Replacing residues in an antibody against a Haloferacales metal-binding protein

The starting design is an antibody Fv that sits against a metal-binding protein from Haloferacales, touching it with both its heavy and light chains.

Target sequence: MKKTELVHLHALLVLLSERVVDQGIVDRSYFEPYAELDVTPVSFRARRDRHEEAVLLLAALLAAAVSDEYEPPPDVETIRTESDSTPSSHSSAPSS

Starting design: VH: QVQLQQSGPRLVRPSQTLSLTCAISGDSISSSSREWSWIRQSPSRGLEWLGRTQKDLYWSNEYAVSVKSRITVNPDTSRNQFTLQLNSVTPEDTALYYCARVTLIEGGLPDFYWGQGTLVTVSS VL: QSALTQPASVSGSPGQSITISCTGTSSNIGNDEGVTWYQQHPDKAPKVLLYYTSYRASGVSSRFSGSKSGNTASLTISGLQAEDQADYHCSSLDDSLGDVFGGGTKLTVL

The predicted pose of the binder on its target:
């Protein structure tokens, strides 16, 4: 994966994380492990491997926030939001 | 429109502390997804990134190895500004100092906004 | 003494293409962390032209392009115009030194 593609993915995951907090699915502090990495999509001086670590951590945190214990994370390509208007009470991430 | 307004002395004596301020309008220093940085430029060293502050859950700082022992970058949320302090200056710290904001734009690319620069001379 | 080597000056005539090189080591340009290019007019702050070797910053003309081969990055300006007369700087992320910069290249448009 090119570094620019990695950084773009990092940015998309941050936007999704902000949405999940704004919807009240989790509190902002849920992402403290990500904040502790001290790397963001605008981290101009961060090596590729730090962005990779951030992406993997965000993906794992997001998957845990929105799924039951057994449910796999959704495929982004498969889940286009315009596809329906099903009830959006897919809520409460368990704390662990 | 975001603007970065720099202020501070233009002449500093050797061994003293260089202090510069960057005031922010049109944005908030506490906003997430921003880096608030200091960069300097001199004929002998060219461009040189010095350090940054940023806010996520916590304020955090990062400094260039070359100045790490002498530098502090401080946010000031009440005045919506951030400062540079560089201790124990020598004539080699004579440079044009810039503050800058790095933010995220569409497509996940960084974008820079720069202050106008402050030429600081270190001389007796 | 800059960690990255750029020619001190380059010149070209309006309408020509020119290339500015930036040479480092396998620990910086060769490590695929990407190269940033800056344009700086006299008495102005630098402006980013390219991120990640080849991605143009917002509002930058497609006349500016970037590439990398081994430990050398290149900025190419096609259709040279008078306003392209400026200093050009490159930077890279070094494995141990953090951001490292070239010494700059003065482009003169004849």
């Amino acid at each position: 994966m090119k570094k620019t593609e990695l950084v773009h993915l990092h940015a998309l995951l941050v936007l999704l994380s902000e949405r999940v907090v704004d919807q009240g699915i989790v509190d902002r502090s849920y992402f403290e492990p990500y904040a502790e990495l001290d790397v963001t999509p605008v981290s101009f001086r961060a090596r590729r491997d730090r962005h990779e670590e951030a992406v993997l951590l965000l993906a794992a945190l997001l998957a845990a926030a929105v799924s039951d214990e057994y449910e796999p994370p959704p495929d982004v390509e498969t889940i286009r939001t315009e596809s329906d208007s099903t009830p959006s009470s897919h809520s409460s991430a368990p704390s662990s | 429109q975001v603007q970065l307004q720099q202020s501070g002395p233009r002449l500093v004596r050797p061994s003293q502390t260089l202090s510069l301020t960057c005031a922010i309008s049109g944005d908030s220093i506490s906003s997430s997804s921003r880096e608030w940085s200091w960069i300097r430029q001199s004929p002998s060293r060219g461009l040189e990134w010095l350090g940054r502050t940023q806010k996520d859950l916590y304020w955090s700082n990062e400094y260039a190895v070359s100045v790490k022992s002498r530098i502090t970058v401080n946010p000031d949320t009440s005045r919506n500004q951030f400062t540079l302090q560089l201790n124990s200056v020598t004539p080699e710290d004579t440079a044009l100092y810039y503050c800058a904001r790095v933010t995220l734009i569409e497509g996940g690319l960084p974008d820079f906004y720069w202050g106008q620069g402050t030429l600081v001379t270190v001389s007796s | 003494q800059s960690a990255l080597t750029q020619p001190a000056s380059v010149s070209g005539s309006p309408g020509q293409s020119i290339t500015i090189s930036c040479t480092g080591t396998s620990s910086n340009i060769g490590n695929d962390e990407g190269v940033t290019w800056y344009q700086q007019h006299p008495d102005k702050a630098p402006k980013v032209l390219l991120y990640y070797t080849s991605y143009r910053a917002s509002g930058v003309s497609s006349r500016f392009s970037g590439s990398k081969s081994g430990n050398t990055a290149s900025l190419t300006i096609s259709g040279l115009q008078a306003e392209d007369q400026a200093d050009y700087h490159c930077s890279s992320l070094d494995d141990s030194l953090g951001d490292v910069f070239g010494g700059g290249t003065k482009l003169t448009v004849l």

Numbering is sequential along each chain. Binder residues are marked heavy or light, and all others belong to the target. Heavy CDR2 lies near Glu32 and Asp38, heavy CDR3 covers the hydrophobic loop residues Pro41, Val42 and Phe44, and acidic light-chain residues meet Lys3, Arg45 and Arg47.

All structures and outcomes here are computed, and binding has not been measured. Each trial modifies the best design so far, the incumbent, and is compared with it.

What does heavy L57W/light E33W do? Heavy Leu57 rests against Arg28, Glu32 and Ala35, while light Glu33 forms a salt bridge with Lys3 and contacts Arg47 and Arg48.

Prediction: The effect is negative. The variant cannot be placed reliably on the target, so its contacts are unknown. The tryptophans may be too bulky, but neither can be singled out.

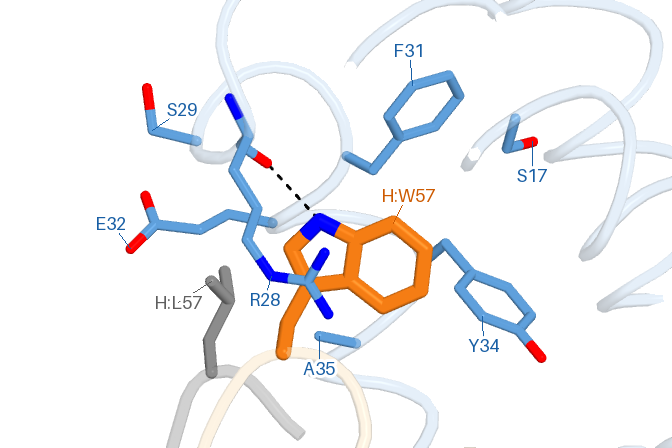
Heavy L57W near Arg28, Glu32 and Ala35, with the old side chain gray, the new one orange and target residues blue. Dashes in these pictures mark polar contacts in a single prediction; the description keeps to bonds found in a majority of the models.

How does heavy L104P/light D95L fare? Heavy Leu104 covers Pro41 and Val42, and light Asp95 pairs with the charge of Arg47.

Prediction: Binding is expected to weaken. Heavy Pro104 keeps only Val42, and light Leu95 merely grazes Arg47. Losing both hydrophobic cover and a salt bridge probably outweighs gains elsewhere, including a bridge from heavy Glu35 to Arg45.

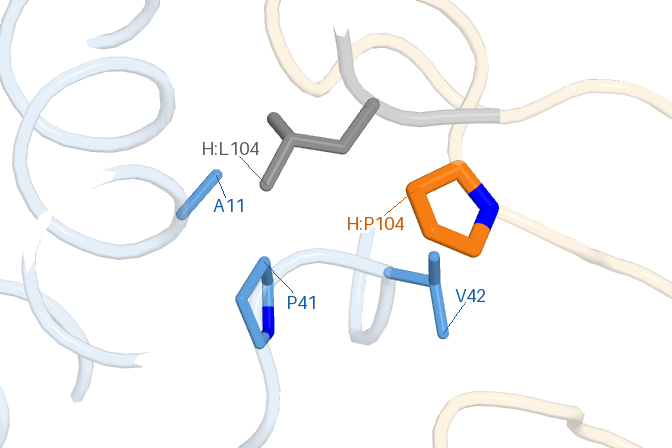
Heavy L104P beside Ala11, Pro41 and Val42.

What about light Y51L/D99L? Light Tyr51, in the framework, has no lasting target contact, whereas light Asp99 forms a salt bridge with Arg45.

Prediction: The effect is neutral, and the incumbent stays. Light Leu99 lies against Phe44 and Arg45, while heavy Glu35 picks up a bridge to Arg45. These contacts may compensate for the lost charge pair.

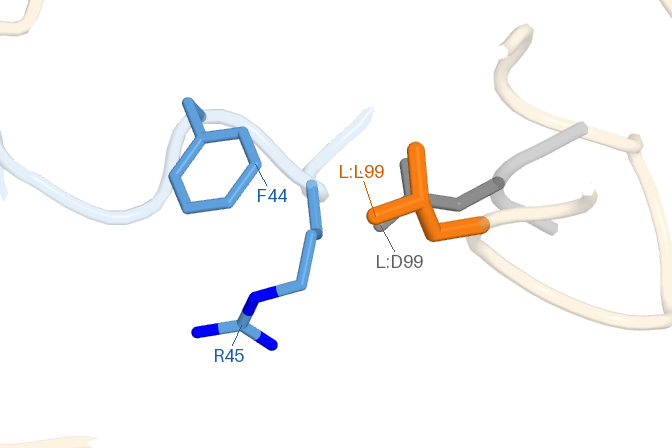
Light D99L with Phe44 and Arg45.

Does light Y52F change anything? It removes the hydroxyl from light Tyr52, which leans on Lys3 and Thr4.

Prediction: Modelled binding is about the same, so the tyrosine is retained. Light Phe52 keeps those neighbours and also reaches Phe44, suggesting that the hydroxyl contributes little.

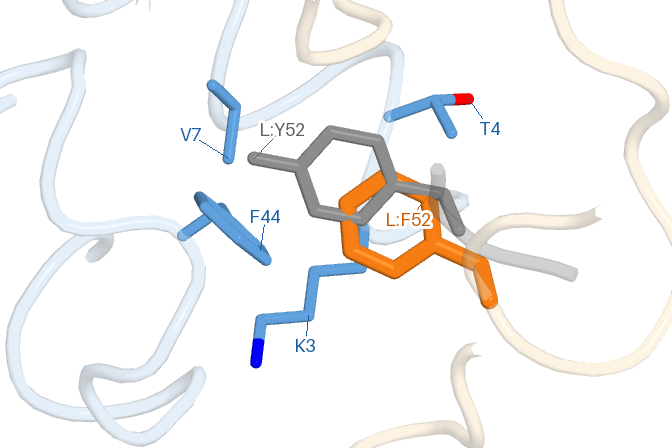
Light Y52F among Lys3, Thr4, Val7 and Phe44.

What happens with heavy E35Y/L57W? Heavy Glu35 touches Val42, and heavy Leu57 sits on the helical residues Arg28, Glu32 and Ala35.

Prediction: The pair is predicted to weaken binding. Heavy Tyr35 keeps Val42 and hydrogen-bonds to Ser43, while heavy Trp57 meets Arg28, Phe31 and Tyr34. These contacts do not explain the decline. Both variants containing heavy Trp57 lose ground, which casts suspicion on its bulk without isolating it.

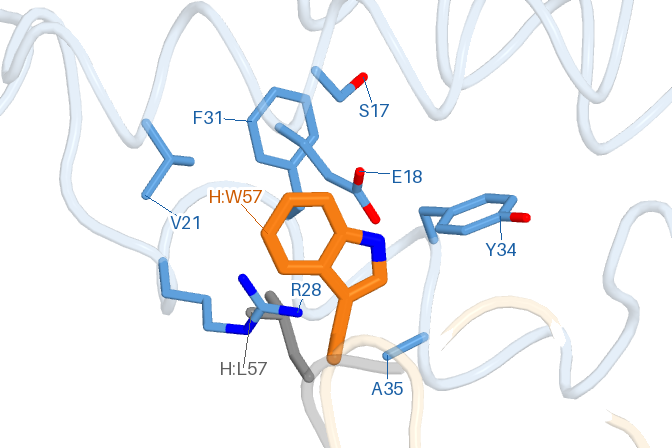
Heavy L57W near Arg28, Phe31 and Tyr34, with the old binder laid onto the new pose.

Where does heavy G107N/light Y52H lead? Heavy Gly107 just brushes His8, and light Tyr52 contacts Lys3 and Thr4.

Prediction: The effect is negative. Heavy Asn107 makes only glancing contact, and light His52 keeps Thr4 but loses Lys3. Heavy CDR2 gains contacts at Ser17, Glu18 and Arg28, while heavy-chain salt bridges to Asp38 and Arg45 disappear. The smaller, more polar ring may cover Lys3 poorly, though either replacement could be responsible.

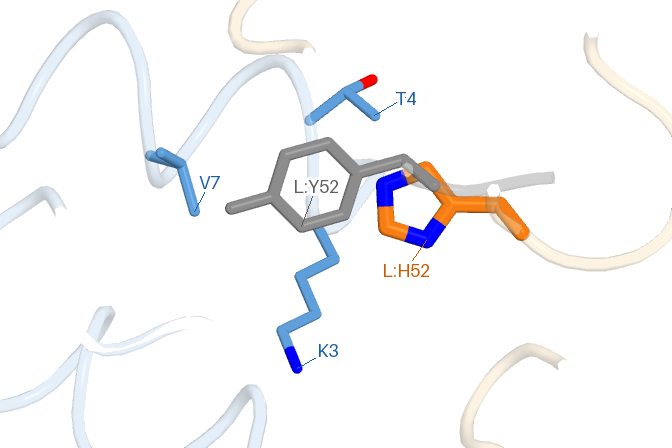
Light Y52H beside Lys3, Thr4 and Val7.

What comes of shortening side chains with heavy Q54S/light E33D? Heavy Gln54 hydrogen-bonds to Asp38, and light Glu33 links Lys3 with the backbone of Arg48.

Prediction: There is essentially no change, and the starting design remains the incumbent. Light Asp33 preserves the Lys3 salt bridge and the Arg48 hydrogen bond, while heavy Ser54 only skims Thr40. Heavy CDR2 trades its bonds to Asp38 for contacts at Ser17, Glu18 and Arg28, apparently an even exchange.

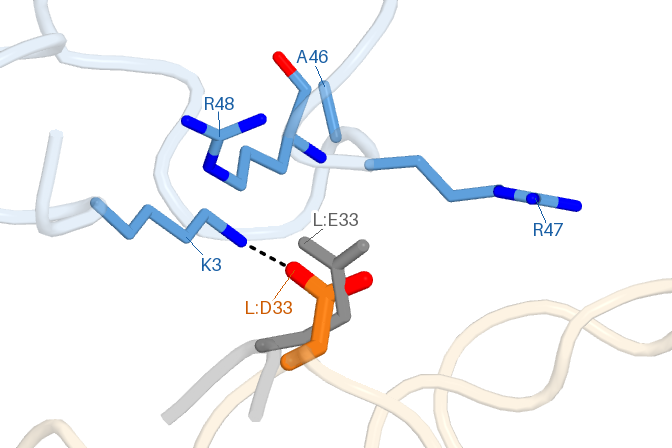
Light E33D with Lys3, Arg47 and Arg48.

How does heavy L57I/Y58F compare? Heavy Leu57 contacts Arg28, Glu32 and Ala35, while heavy Tyr58 touches only Glu32.

Prediction: The effect is positive, and this variant becomes the incumbent. The pose shifts. Heavy Ile57 nestles against Ser17, Phe31 and Tyr34, its backbone hydrogen-bonding to Glu18 and Arg28. Heavy Phe58 spreads across Arg28, Phe31, Glu32 and Ala35. Broader nonpolar contact with the helices plausibly outweighs the lost bridge between heavy Arg52 and Asp38, although this trial cannot separate the replacements.

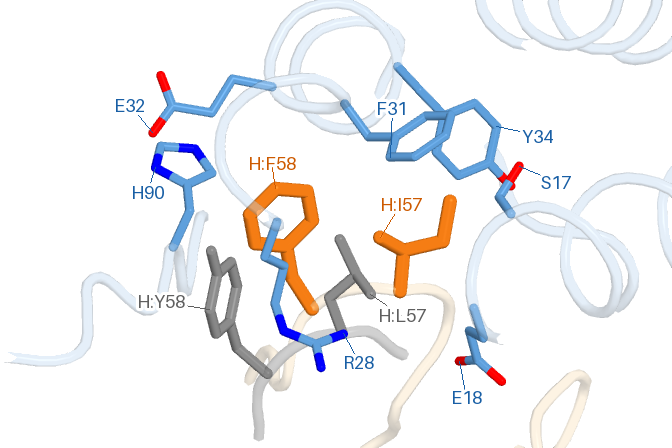
Heavy L57I/Y58F near Ser17, Arg28, Phe31 and Tyr34, with the old binder laid onto the new pose.

What does heavy G107N do alone? In the new incumbent, heavy Gly107 lies at the fringe of Thr4, Glu5 and His8.

Prediction: Binding is predicted to weaken sharply. Heavy Asn107 has the same faint contacts, so they offer little explanation. Glycine allows backbone angles that other residues find harder to adopt, and this loop may depend on that freedom.

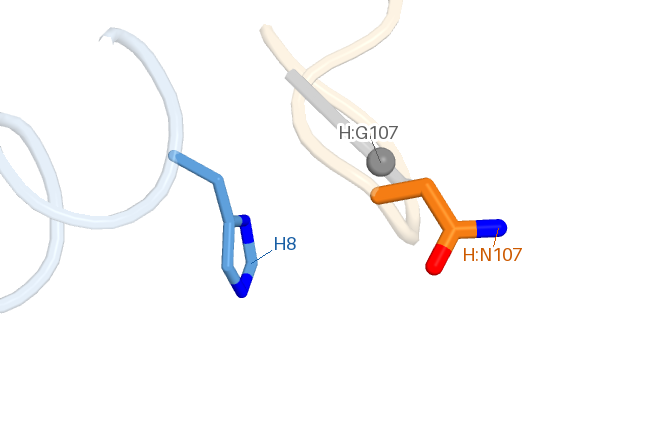
Heavy G107N beside His8.

What follows from heavy Q54R? Heavy Gln54 now rests on Thr40 and hydrogen-bonds to it.

Prediction: The effect is strongly negative. Heavy Arg54 forms a salt bridge with Asp38 and bonds to its backbone, but the Thr40 hydrogen bond goes. The pose shifts, and heavy Asp56 leaves Val14 and Thr40. Accommodating the long side chain seems to cost more than the new charge pair returns.

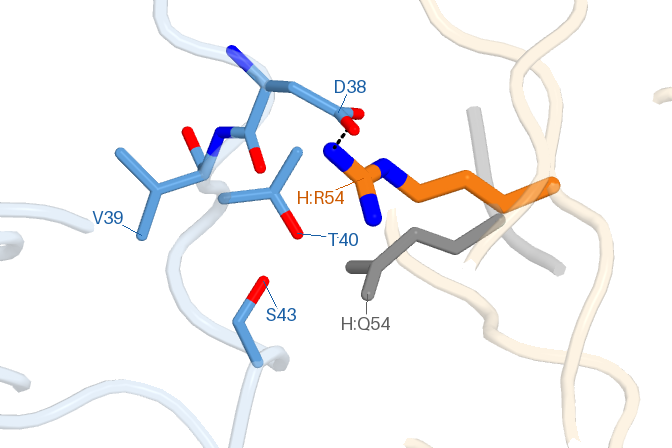
Heavy Q54R near Asp38 and Thr40, with the old binder laid onto the new pose.

And light N31D/E33G? Light Asn31 has no persistent contact, and in the current pose light Glu33 only grazes Arg45, Ala46 and Arg50.

Prediction: The pair is expected to strengthen binding and is carried forward. Light Asp31 settles against Arg47, and the backbone of light Gly33 hydrogen-bonds to Lys3. The heavy chain also gains contacts with Glu18, Val42 and Phe44. Moving the acid along the loop while removing a poorly engaged side chain may improve the fit to this basic patch.

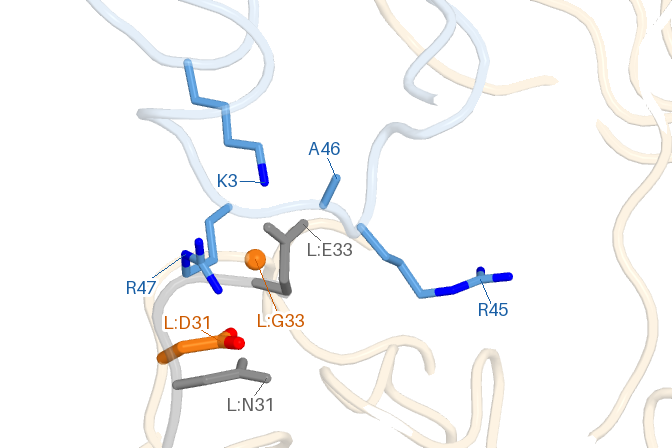
Light N31D/E33G near Lys3 and Arg47, with the old binder laid onto the new pose.

What is the effect of heavy E106Q? It removes the charge from heavy Glu106, a CDR3 residue with no stable partner on the target.

Prediction: The result is neutral, leaving the incumbent in place. Heavy Gln106 finds no partner either, so this charge probably matters little to the interface.

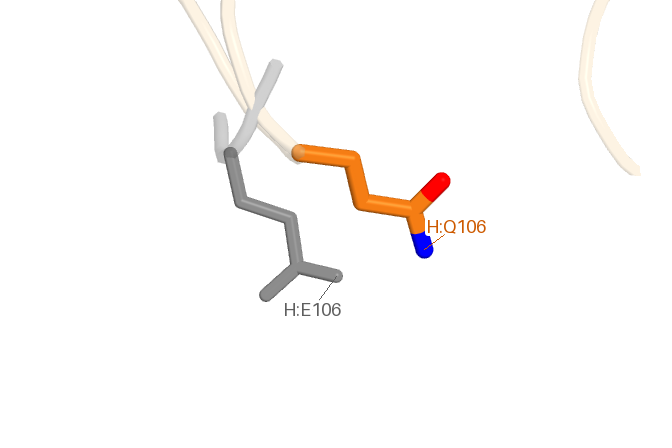
Heavy E106Q, with no target residue close enough to be drawn.

What if heavy I57L restores the starting leucine? Heavy Ile57 touches Ser17, Phe31 and Tyr34, with backbone bonds to Glu18 and Arg28.

Prediction: Computed binding hardly moves, and isoleucine stays. Heavy Leu57 reproduces those contacts, although heavy Ser32 loses its bond to Glu18. Since either isomer serves here, heavy Y58F is the likelier source of the earlier gain.

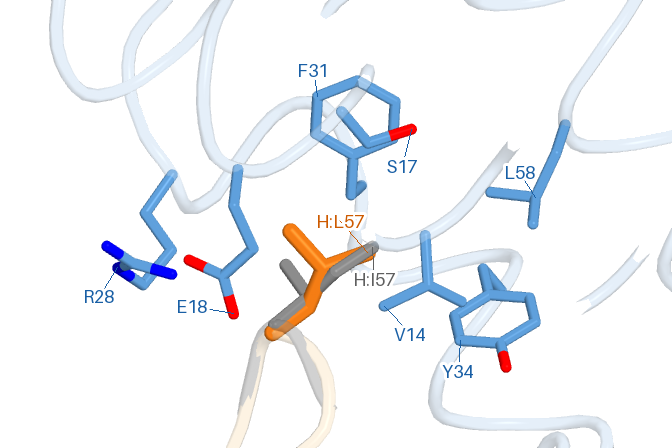
Heavy I57L among Ser17, Glu18, Arg28, Phe31 and Tyr34.

How does heavy R34F/light D99Q turn out? Heavy Arg34 scarcely reaches Val42, while light Asp99 holds its salt bridge with Arg45.

Prediction: The effect is strongly negative, with no trustworthy pose from which to read contacts. Glutamine cannot keep the salt bridge, but leucine is tolerated there in an earlier pair, so charge loss may not be the whole explanation. Heavy Phe34 could also be responsible.

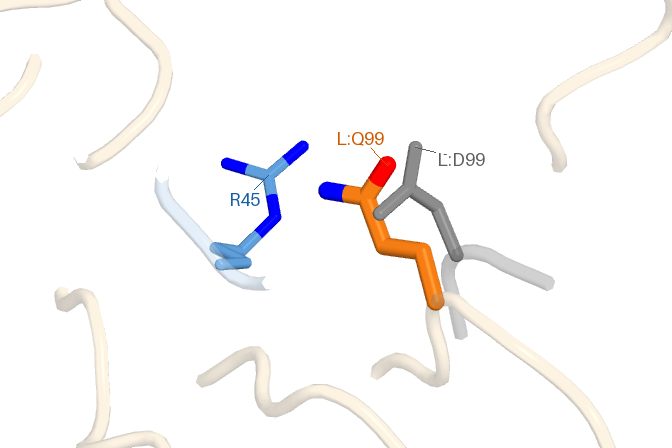
Light D99Q beside Arg45, with the variant laid onto the earlier design's pose.

What do the rings of heavy L104F/light D32Y bring? Heavy Leu104 sits among Val7, Pro41 and Val42. Light Asp32 contacts Arg47 and Arg48, hydrogen-bonding to the latter's backbone.

Prediction: They are predicted to weaken binding greatly. Heavy Phe104 exchanges Val7 for Ala11, light Tyr32 loses Arg48, and the bridge from light Asp95 to Arg47 breaks. Disruption around the arginines is a plausible cause, though the larger heavy-chain side chain may also fit poorly.

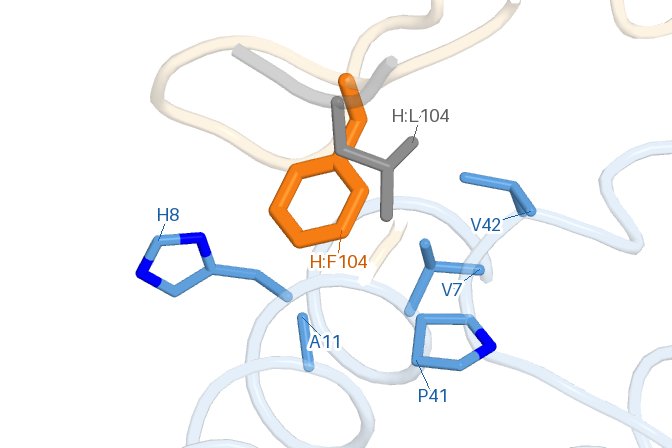
Heavy L104F among Val7, Ala11, Pro41 and Val42.

What does heavy S33L do? Heavy Ser33 makes only marginal contact with Ala11, Pro41 and Val42.

Prediction: The effect is positive, and the replacement is kept. Heavy Leu33 fits against Ala11, Leu15 and Pro41, while heavy Asp56 gives up its contact with Pro41. Leucine probably fills a hydrophobic space between helix and loop that serine is too small and polar to use.

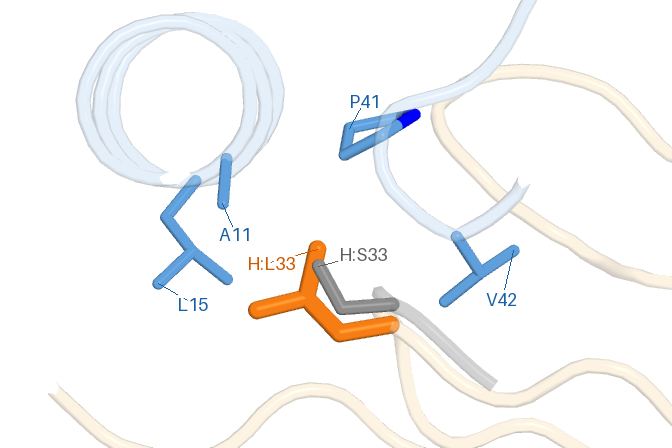
Heavy S33L with Ala11, Leu15, Pro41 and Val42.

The best design overall combines heavy S33L/L57I/Y58F with light N31D/E33G. The predicted effect relative to the start is strongly positive, and the interface is modelled with confidence.

Final design: VH: QVQLQQSGPRLVRPSQTLSLTCAISGDSISSSLREWSWIRQSPSRGLEWLGRTQKDIFWSNEYAVSVKSRITVNPDTSRNQFTLQLNSVTPEDTALYYCARVTLIEGGLPDFYWGQGTLVTVSS VL: QSALTQPASVSGSPGQSITISCTGTSSNIGDDGGVTWYQQHPDKAPKVLLYYTSYRASGVSSRFSGSKSGNTASLTISGLQAEDQADYHCSSLDDSLGDVFGGGTKLTVL

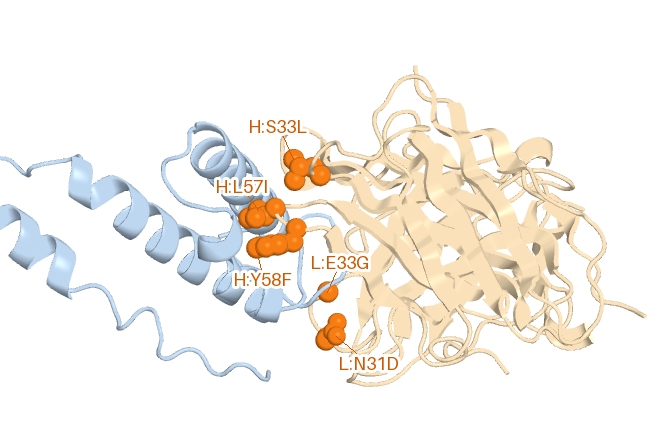
The whole final complex, with the target pale blue, the binder pale orange and side chains that differ from the start as orange spheres.

Against this target, the predictions favor well-sized hydrophobic side chains on the heavy chain: leucine at heavy 33 for Ala11, Leu15 and Pro41, isoleucine or leucine at heavy 57 for Phe31 and Tyr34, and phenylalanine at heavy 58 for the stretch from Arg28 to Ala35. Heavy Leu104 covers Val7, Pro41 and Val42, while heavy Pro110 and heavy Phe112 meet Phe44. Heavy Gln54 supplies a neutral hydrogen-bonding partner for Thr40.

On the light chain, they favor aspartates at 31, 32, 95 and 99 facing Arg45, Arg47 and Arg48. Glycine at light 33, tested together with light Asp31, offers its backbone to Lys3, and either tyrosine or phenylalanine suits light 52.

They argue most directly against arginine at heavy 54 and asparagine in place of heavy Gly107. With less certainty, because the replacements come in pairs, they also disfavor tryptophan at heavy 57, proline or phenylalanine at heavy 104, and large aromatic side chains at light 32 and 33, beside the target's basic patch.